Shaping a nanobody against UbiX

The target was UbiX, a flavin prenyltransferase. The site was a charged patch of its surface, made up of helices, an adjoining strand and nearby loops.

Target sequence: MYISRVFLGITGASGVIYGVKVLELLKKAGVEVHLSISKTAERVMRLETDYDVEEVKSLADYVWDEHDMTAPPASGSYPIDAVAIVPCSTKTLAAIANGITLNLITRAAEVGLKERRRVVLVIRESPLSLVHIRNMELATMAGAIVMPAAPGFYTRPKTLEELVTTFAGRVLDALGVKHSFTPRWRQAQ

Starting nanobody: QVQLQESGGGLVQAGGSLRLSCAASGSTSRINITGWYRQAPGKQRELLASIYRSGKTIYADSVKDRFTISRDNAKNTVYLQINSLKPEDTAVYYCNSRIYVRYGRNPEYWGQGTQVTVSS

In silico complex, binder last:
């Protein structure tokens, strides 16, 4: 299957830089991106990064209001190939795990699951409560790929940028997007 | 409303260099990202480099050691310096600008392209 159109939700959790990097890599891979950023995620972006929210929005092909339930990604007949929520807040995880439609972002994930598309939920929360763990189990049982924002260090990254990019490349792998952005392990330095 | 005009292409021998220019006119203060792309015959258009309004730059891995993107805000012009050119760099080079105005489809603007031909 060829992945050409992706819905990317960015929600309010630490690690919005992962979401921005996934957006950048999707665009580099030639993917049409439908972006929705929650208001909480915009606040976190301003706190955690030097990115301007308008710059981030301009990378996407489409930007949808998180509360616009009439937007194309809200419909299963619209051909979104895969859904990524990066980061996926524990509130958004809980809603998806329990079939509660809070906004366009949770609706896009719900549509992805019911249409048997890849749905990747990147969780950045530590420590985890039992409720968080149970919701991750439920989301997995519903067909989502739950992916903790826990990048490995075996690539020996020298910068934050390199570490974040390696993880974002793994998100593209989980979405089924072919790419060559993931650094290759090298035995010699 | 943004218009983009590429220039600086041409015929060059392998190992040579060119500086491509992308001059922007119209509502240029609203441009968030300017990028350079290329498309060789029979291939898909590929992103080479981008420069954000903030000054951040991003490069494709295939060109990051040979190509440099830069901007002159006074002239509303973005440059792509392309060094150590190889015959496989032969393509039409396009600049692209992206803005965000409101929800919905983002406006995206393309220039007409400039041909770069690298002879061996």
């Amino acid at each position: 299957m060829y992945i050409s159109r992706v819905f990317l939700g960015i929600t309010g959790a630490s690690g919005v830089i992962y979401g921005v990097k996934v957006l950048e890599l999707l665009k580099k891979a030639g993917v049409e991106v439908h972006l929705s950023i929650s208001k909480t995620a915009e606040r976190v972006m301003r706190l955690e990064t030097d990115y301007d929210v308008e710059e981030v929005k301009s990378l996407a092909d489409y930007v949808w209001d998180e509360h616009d339930m009439t937007a194309p990604p809200a419909s299963g007949s619209y051909p979104i190939d895969a859904v990524a929520i990066v980061p996926c807040s524990t509130k958004t995880l809980a809603a998806i795990a329990n079939g509660i439609t809070l906004n366009l972002i949770t609706r896009a994930a719900e549509v992805g699951l019911k249409e048997r598309r890849r749905v990747v939920l990147v969780i950045r929360e530590s420590p985890l409560s039992l409720v968080h763990i149970r919701n991750m189990e439920l989301a997995t049982m519903a067909g989502a790929i739950v992916m903790p924002a826990a990048p490995g260090f075996y690539t020996r990254p020298k910068t934050l940028e390199e570490l974040v990019t390696t993880f974002a490349g793994r998100v593209l792998d989980a979405l089924g997007v072919k790419h060559s952005f993931t650094p290759r392990w090298r035995q010699a330095q | 409303q943004v218009q983009l005009q590429e220039s600086g292409g041409g015929l060059v021998q392998a190992g040579g260099s060119l500086r491509l220019s992308c001059a922007a006119s119209g509502s240029t203060s609203r441009i968030n990202i300017t990028g350079w792309y290329r498309q060789a015959p029979g291939k898909q258009r590929e992103l080479l480099a981008s420069i954000y309004r903030s000054g951040k730059t991003i490069y494709a891995d295939s060109v990051k050691d040979r190509f440099t993107i830069s901007r002159d805000n006074a002239k509303n012009t973005v440059y792509l310096q392309i060094n150590s050119l190889k015959p496989e760099d032969t393509a039409v080079y396009y600049c692209n600008s992206r803005i965000y105005v409101r929800y919905g489809r983002n406006p995206e603007y393309w220039g007409q392209g400039t041909q770069v031909t690298v002879s061996s």

All structures and changes in binding described here were computed, not measured. Numbering runs sequentially along each chain rather than by an antibody scheme, and every substitution is in the nanobody.

The starting design set CDR1 and CDR2 against the target's helices, around Glu24, Glu55 and Leu59, while CDR3 followed the target from Lys57 to Asp65. Each mutant was made from the running best and compared with it.

1. Following I33L/Y52N, predicted binding was enhanced, and the pair was carried forward. In CDR1, leucine lay against target Leu59 as isoleucine had. In CDR2, Tyr52 had hydrogen-bonded to target Glu24, whereas the shorter asparagine bonded to Glu55, a natural partner for its amide. Nanobody Leu47 and Ile58 also gained contact with target Lys27 and Lys28, respectively. Neither substitution could be credited alone.

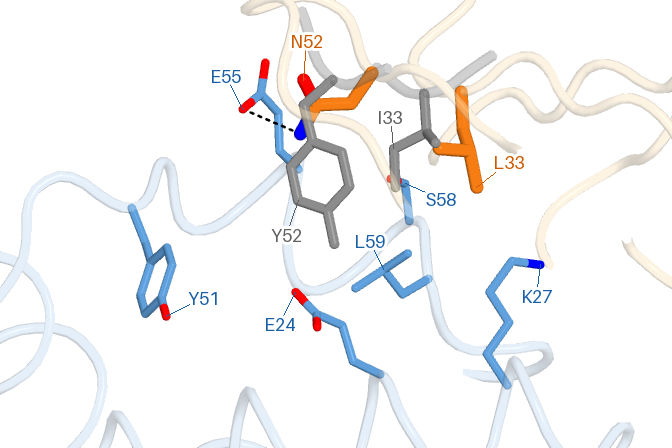
I33L/Y52N near target Glu24, Glu55 and Leu59, with old side chains gray, new ones orange and target residues blue. Here and below, any dashes link polar atoms that lie close in one sampled model; the text follows the consensus of the predictions, so the two can differ.

2. Y103N raised predicted affinity and joined the running best. The CDR3 tyrosine had rested on target Val63, Trp64 and Asp65. Asparagine kept the Trp64 contact and added hydrogen bonds to the Asp65 backbone and to Asp68. A small hydrogen-bond donor seemed to suit this acidic spot better than a ring.

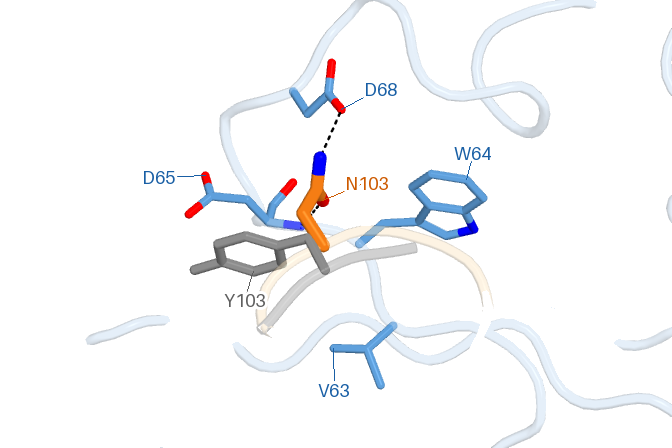
Y103N with target Val63, Trp64, Asp65 and Asp68.

3. In terms of predicted binding, R53A/I58Y was a step backward. Nanobody Arg53 had only grazed target Glu55, but Ile58 had nestled against Glu24, Lys28 and Leu59. Neither replacement made a lasting contact, so the loss of isoleucine's packing was a plausible cause.

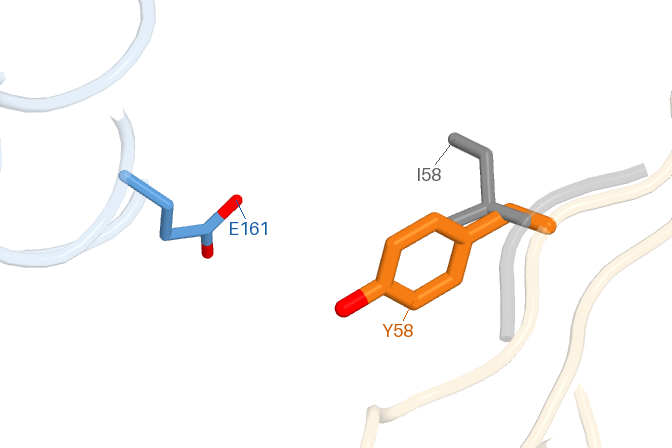
I58Y with target Glu161, the old binder laid onto the new pose.

4. With G104L/R105M, predicted binding fell sharply, and the model could not place the nanobody reliably. In CDR3, Gly104 had formed a backbone-to-backbone hydrogen bond with target Val63, and Arg105 had leaned on Tyr62. Either substitution might have disturbed this close approach to the strand.

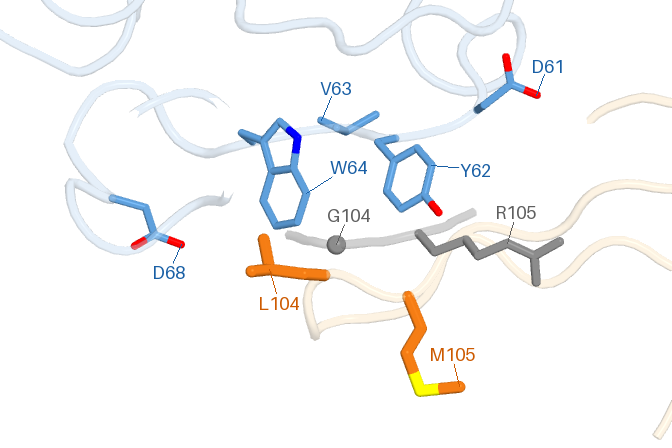
G104L/R105M laid onto the earlier design's pose, near target Tyr62, Val63 and Trp64.

5. R98Y/N106D sent predicted affinity far down, again without a trustworthy pose. Nanobody Arg98 had bonded to the backbone of target Ser58, Leu59 and Ala60 and formed a salt bridge with target Asp61. Asn106 had bonded to the backbone at target Lys57, Ala60 and Asp61. The pair removed a positive charge, added a negative one and gave up hydrogen-bond donors, probably a poor match for backbone carbonyls beside an aspartate.

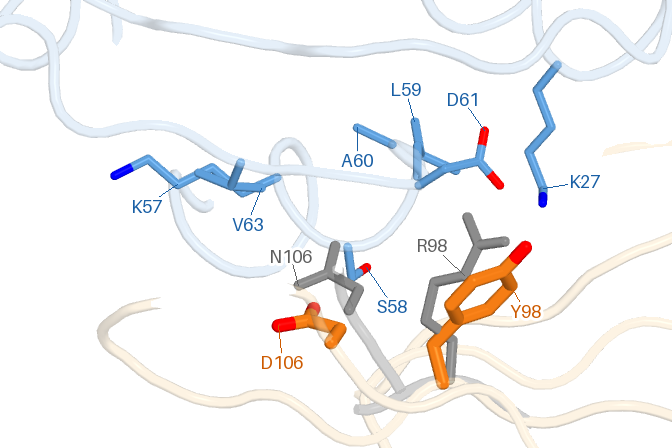
R98Y/N106D laid onto the earlier design's pose, near target Lys57 through Asp61.

6. For predicted binding, N52M/G104Y fell short of the running best. Methionine touched target Glu55 and Leu59 but could not replace asparagine's hydrogen bond. Tyr104 only brushed the target strand, losing the bond to Val63, and neighboring Asn103 let go of target Asp68.

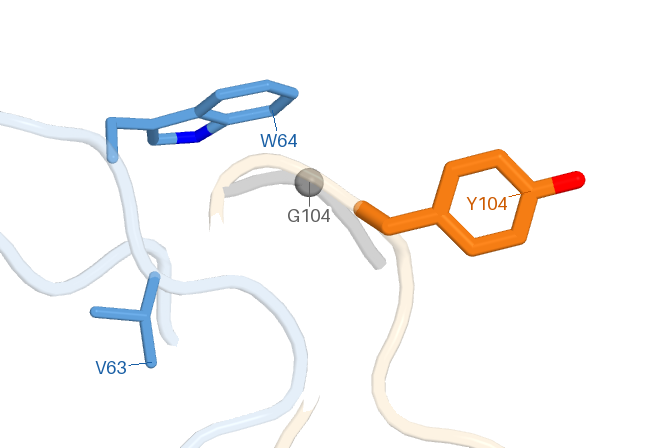
G104Y with target Val63 and Trp64.

7. Following S54Y/R102H, predicted binding was greatly reduced. Ser54 in CDR2 had held target Glu55 through both backbone and side-chain hydrogen bonds, while tyrosine merely skimmed Asp52 and Glu54. Nanobody position 102 was peripheral before and after, making the lost serine the likelier, though unproven, cause.

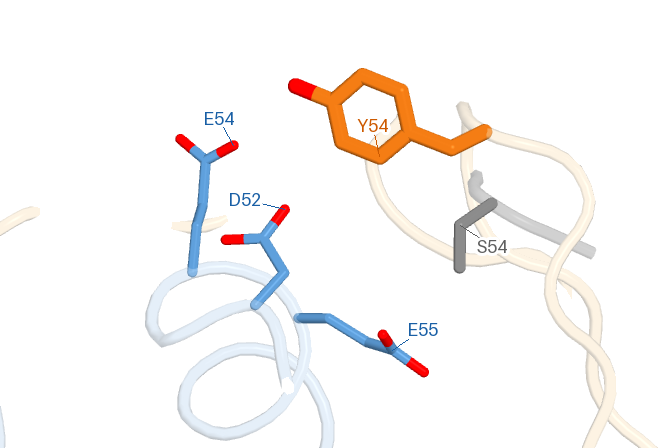
S54Y with target Asp52, Glu54 and Glu55.

8. N103Y/G104F came out far lower in predicted affinity. The restored tyrosine found no stable contact in place of asparagine's bonds to target Asp65 and Asp68, and phenylalanine lost the bond to Val63. Nanobody Leu47 and Ile58 also slipped off target Lys27 and Lys28, suggesting a shift beyond CDR3.

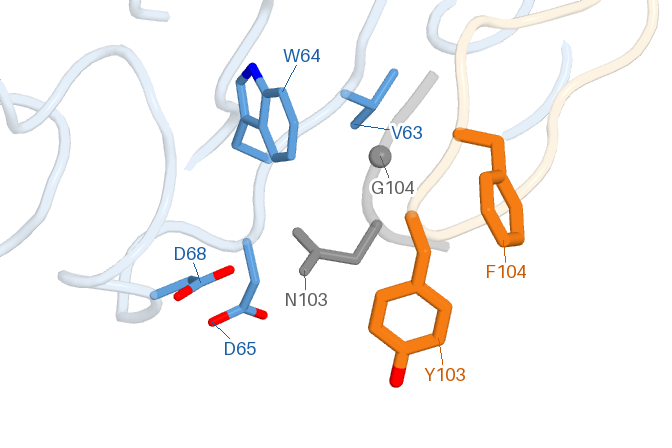
N103Y/G104F with target Val63, Trp64, Asp65 and Asp68.

9. In predicted binding, G104I was a large step backward. Isoleucine hardly reached the target, and nanobody Asn103 took over the backbone bond to target Val63 while losing Asp68. This single substitution showed that position 104 mattered in itself, perhaps because a side chain there forced the loop to rearrange.

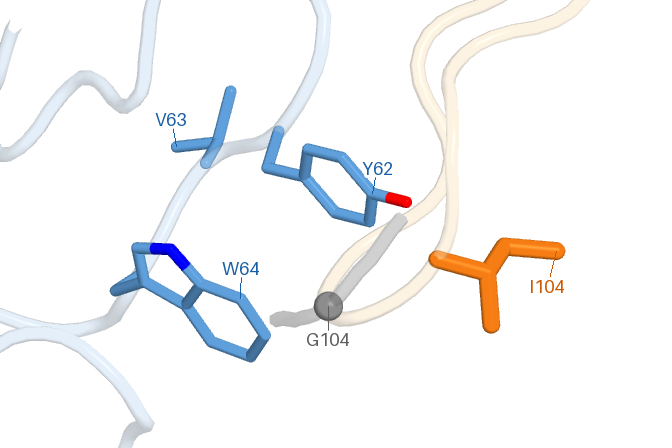
G104I with target Tyr62, Val63 and Trp64.

10. After G104S/N106A, predicted binding was much weaker. Even with a residue as small as serine, the bond to target Val63 passed to nanobody Asn103. Ala106 kept the backbone bond to target Asp61 but had no amide to reach Lys57 and Ala60.

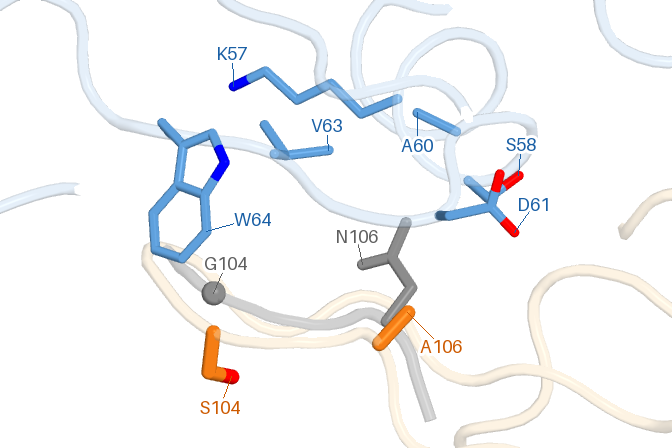
G104S/N106A with target Lys57, Ala60, Asp61 and Val63.

11. G104D lowered predicted affinity steeply. Aspartate kept the backbone bond to target Val63, so the contacts did not explain the drop. Nearby acidic target residues may have repelled it, but the losses with uncharged replacements pointed to a broader need for glycine's tiny size or backbone freedom.

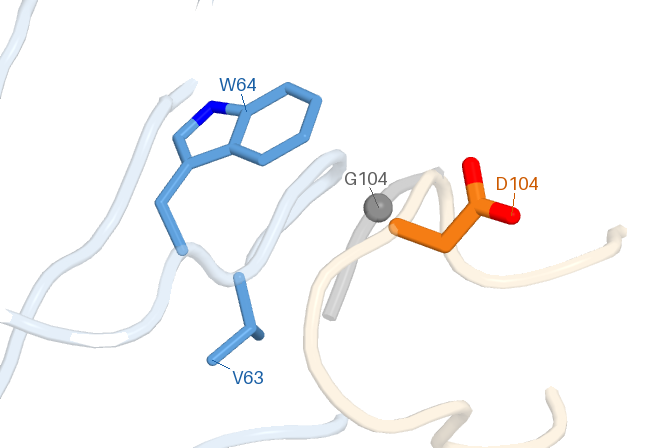
G104D with target Val63 and Trp64.

12. In terms of predicted binding, K56R/Y100V improved on the running best, and both substitutions were kept. In CDR2, arginine traded lysine's salt bridge with target Glu24 for packing against Tyr51. In CDR3, valine retained target Glu54 and Lys57 and exchanged Val63 for Ser58. Nanobody Asn32 gained a hydrogen bond to target Glu54, and Arg98 settled against Ser58. The compact valine may have allowed a snugger fit on the helix, though its share was not isolated.

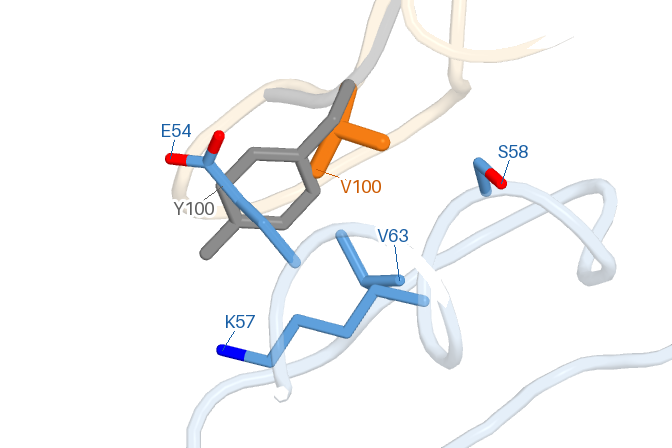
Y100V with target Glu54, Lys57, Ser58 and Val63.

13. Following G104L/N106S, predicted binding dropped heavily, and no dependable pose emerged. Both original residues had bonded to the target backbone between Lys57 and Val63. Losing the glycine might have been enough, and serine lacked asparagine's reach.

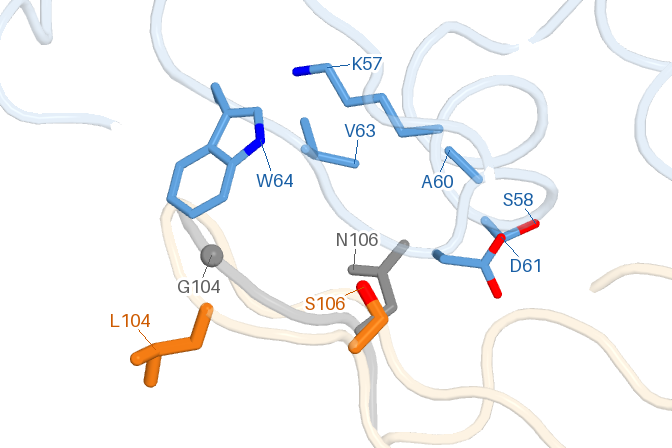
G104L/N106S laid onto the earlier design's pose, near target Lys57, Ala60, Asp61 and Val63.

14. R53K/I58Y moved predicted affinity down. Lysine lost arginine's faint contact with target Glu55. This time Tyr58 hydrogen-bonded to target Glu24 and touched Leu59, but it gave up isoleucine's contact with Lys28. Both mutants carrying this tyrosine had lost that contact, although both had also changed nanobody position 53.

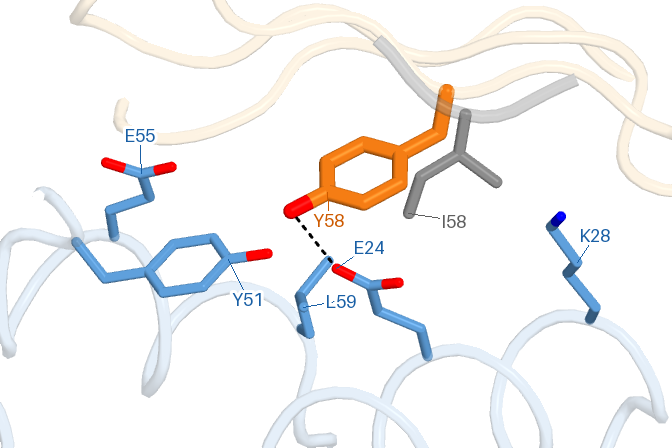
I58Y with target Glu24, Lys28 and Leu59.

15. For predicted binding, N32Q/L33K fell far behind the running best. In CDR1, the longer glutamine lost asparagine's hydrogen bond to target Glu54, and lysine lost leucine's packing against Ser58 and Leu59. A charged side chain was probably ill suited to the nonpolar Leu59.

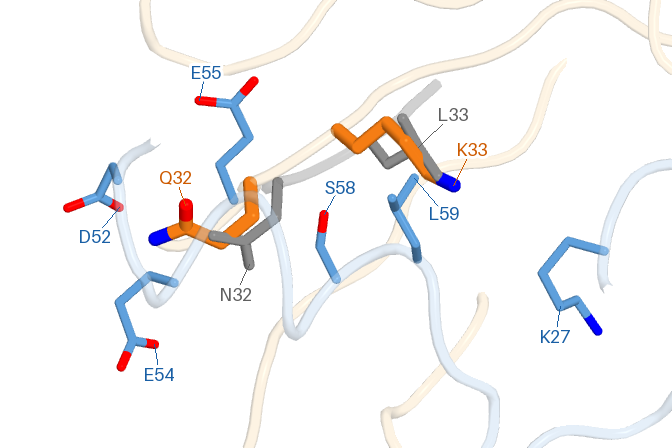
N32Q/L33K with target Glu54, Glu55, Ser58 and Leu59.

16. With R53L/N106R, predicted binding was sharply reduced. Leu53 gained a backbone hydrogen bond to target Glu55. Arg106 kept its backbone bond to target Asp61 and lay against Asp61 and Val63, but the bonds to Lys57 and Ala60 disappeared. The added packing apparently could not replace a well-placed amide.

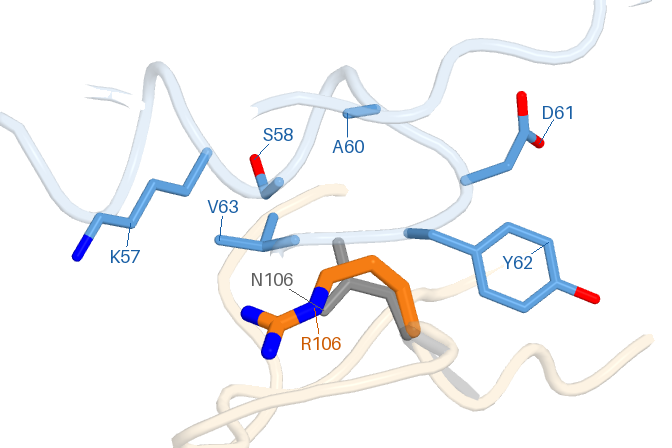
N106R with target Lys57, Ala60, Asp61 and Val63.

17. L33G/N106V lowered predicted affinity. Glycine left no side chain to cover target Leu59. Valine kept the backbone bond to target Asp61 and touched Tyr62, but could not bond to Lys57 or Ala60. Either loss could have contributed.

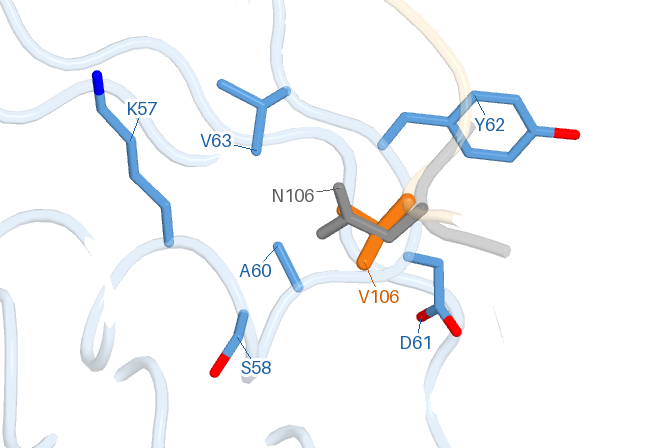
N106V with target Lys57, Ala60, Asp61 and Tyr62.

The best design overall was mutant 12, which carried I33L/Y52N/K56R/Y100V/Y103N. Its predicted binding was far better than that of the start, and its interface was modelled with confidence.

Final nanobody: QVQLQESGGGLVQAGGSLRLSCAASGSTSRINLTGWYRQAPGKQRELLASINRSGRTIYADSVKDRFTISRDNAKNTVYLQINSLKPEDTAVYYCNSRIVVRNGRNPEYWGQGTQVTVSS

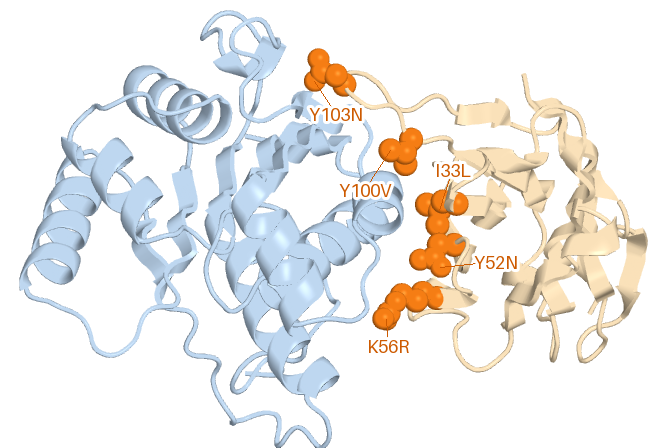
The whole final complex, with the target pale blue, the nanobody pale orange and side chains that differ from the start as orange spheres.

Against this target, the predictions favored a CDR3 that hydrogen-bonded closely to exposed backbone. Gly104 paired with target Val63, Arg98 and Asn106 gripped target Lys57 through Asp61, and Asn103 reached target Asp65 and Asp68. The evidence was firmest for glycine at 104 and asparagine at 103, since the other positions were changed only in pairs.

On the helices, the predictions favored small polar residues at nanobody positions 32, 52 and 54, facing target Glu54 and Glu55. Aliphatic residues supplied the packing, with Leu33 on target Leu59, Ile58 on Glu24 and Lys28, and Val100 near Ser58, while Arg56 rested on target Tyr51. The changes to avoid were any side chain at 104, loss of the amide at 106 or the arginine at 98, lysine or glycine at 33, and bulky rings at 54 or 58.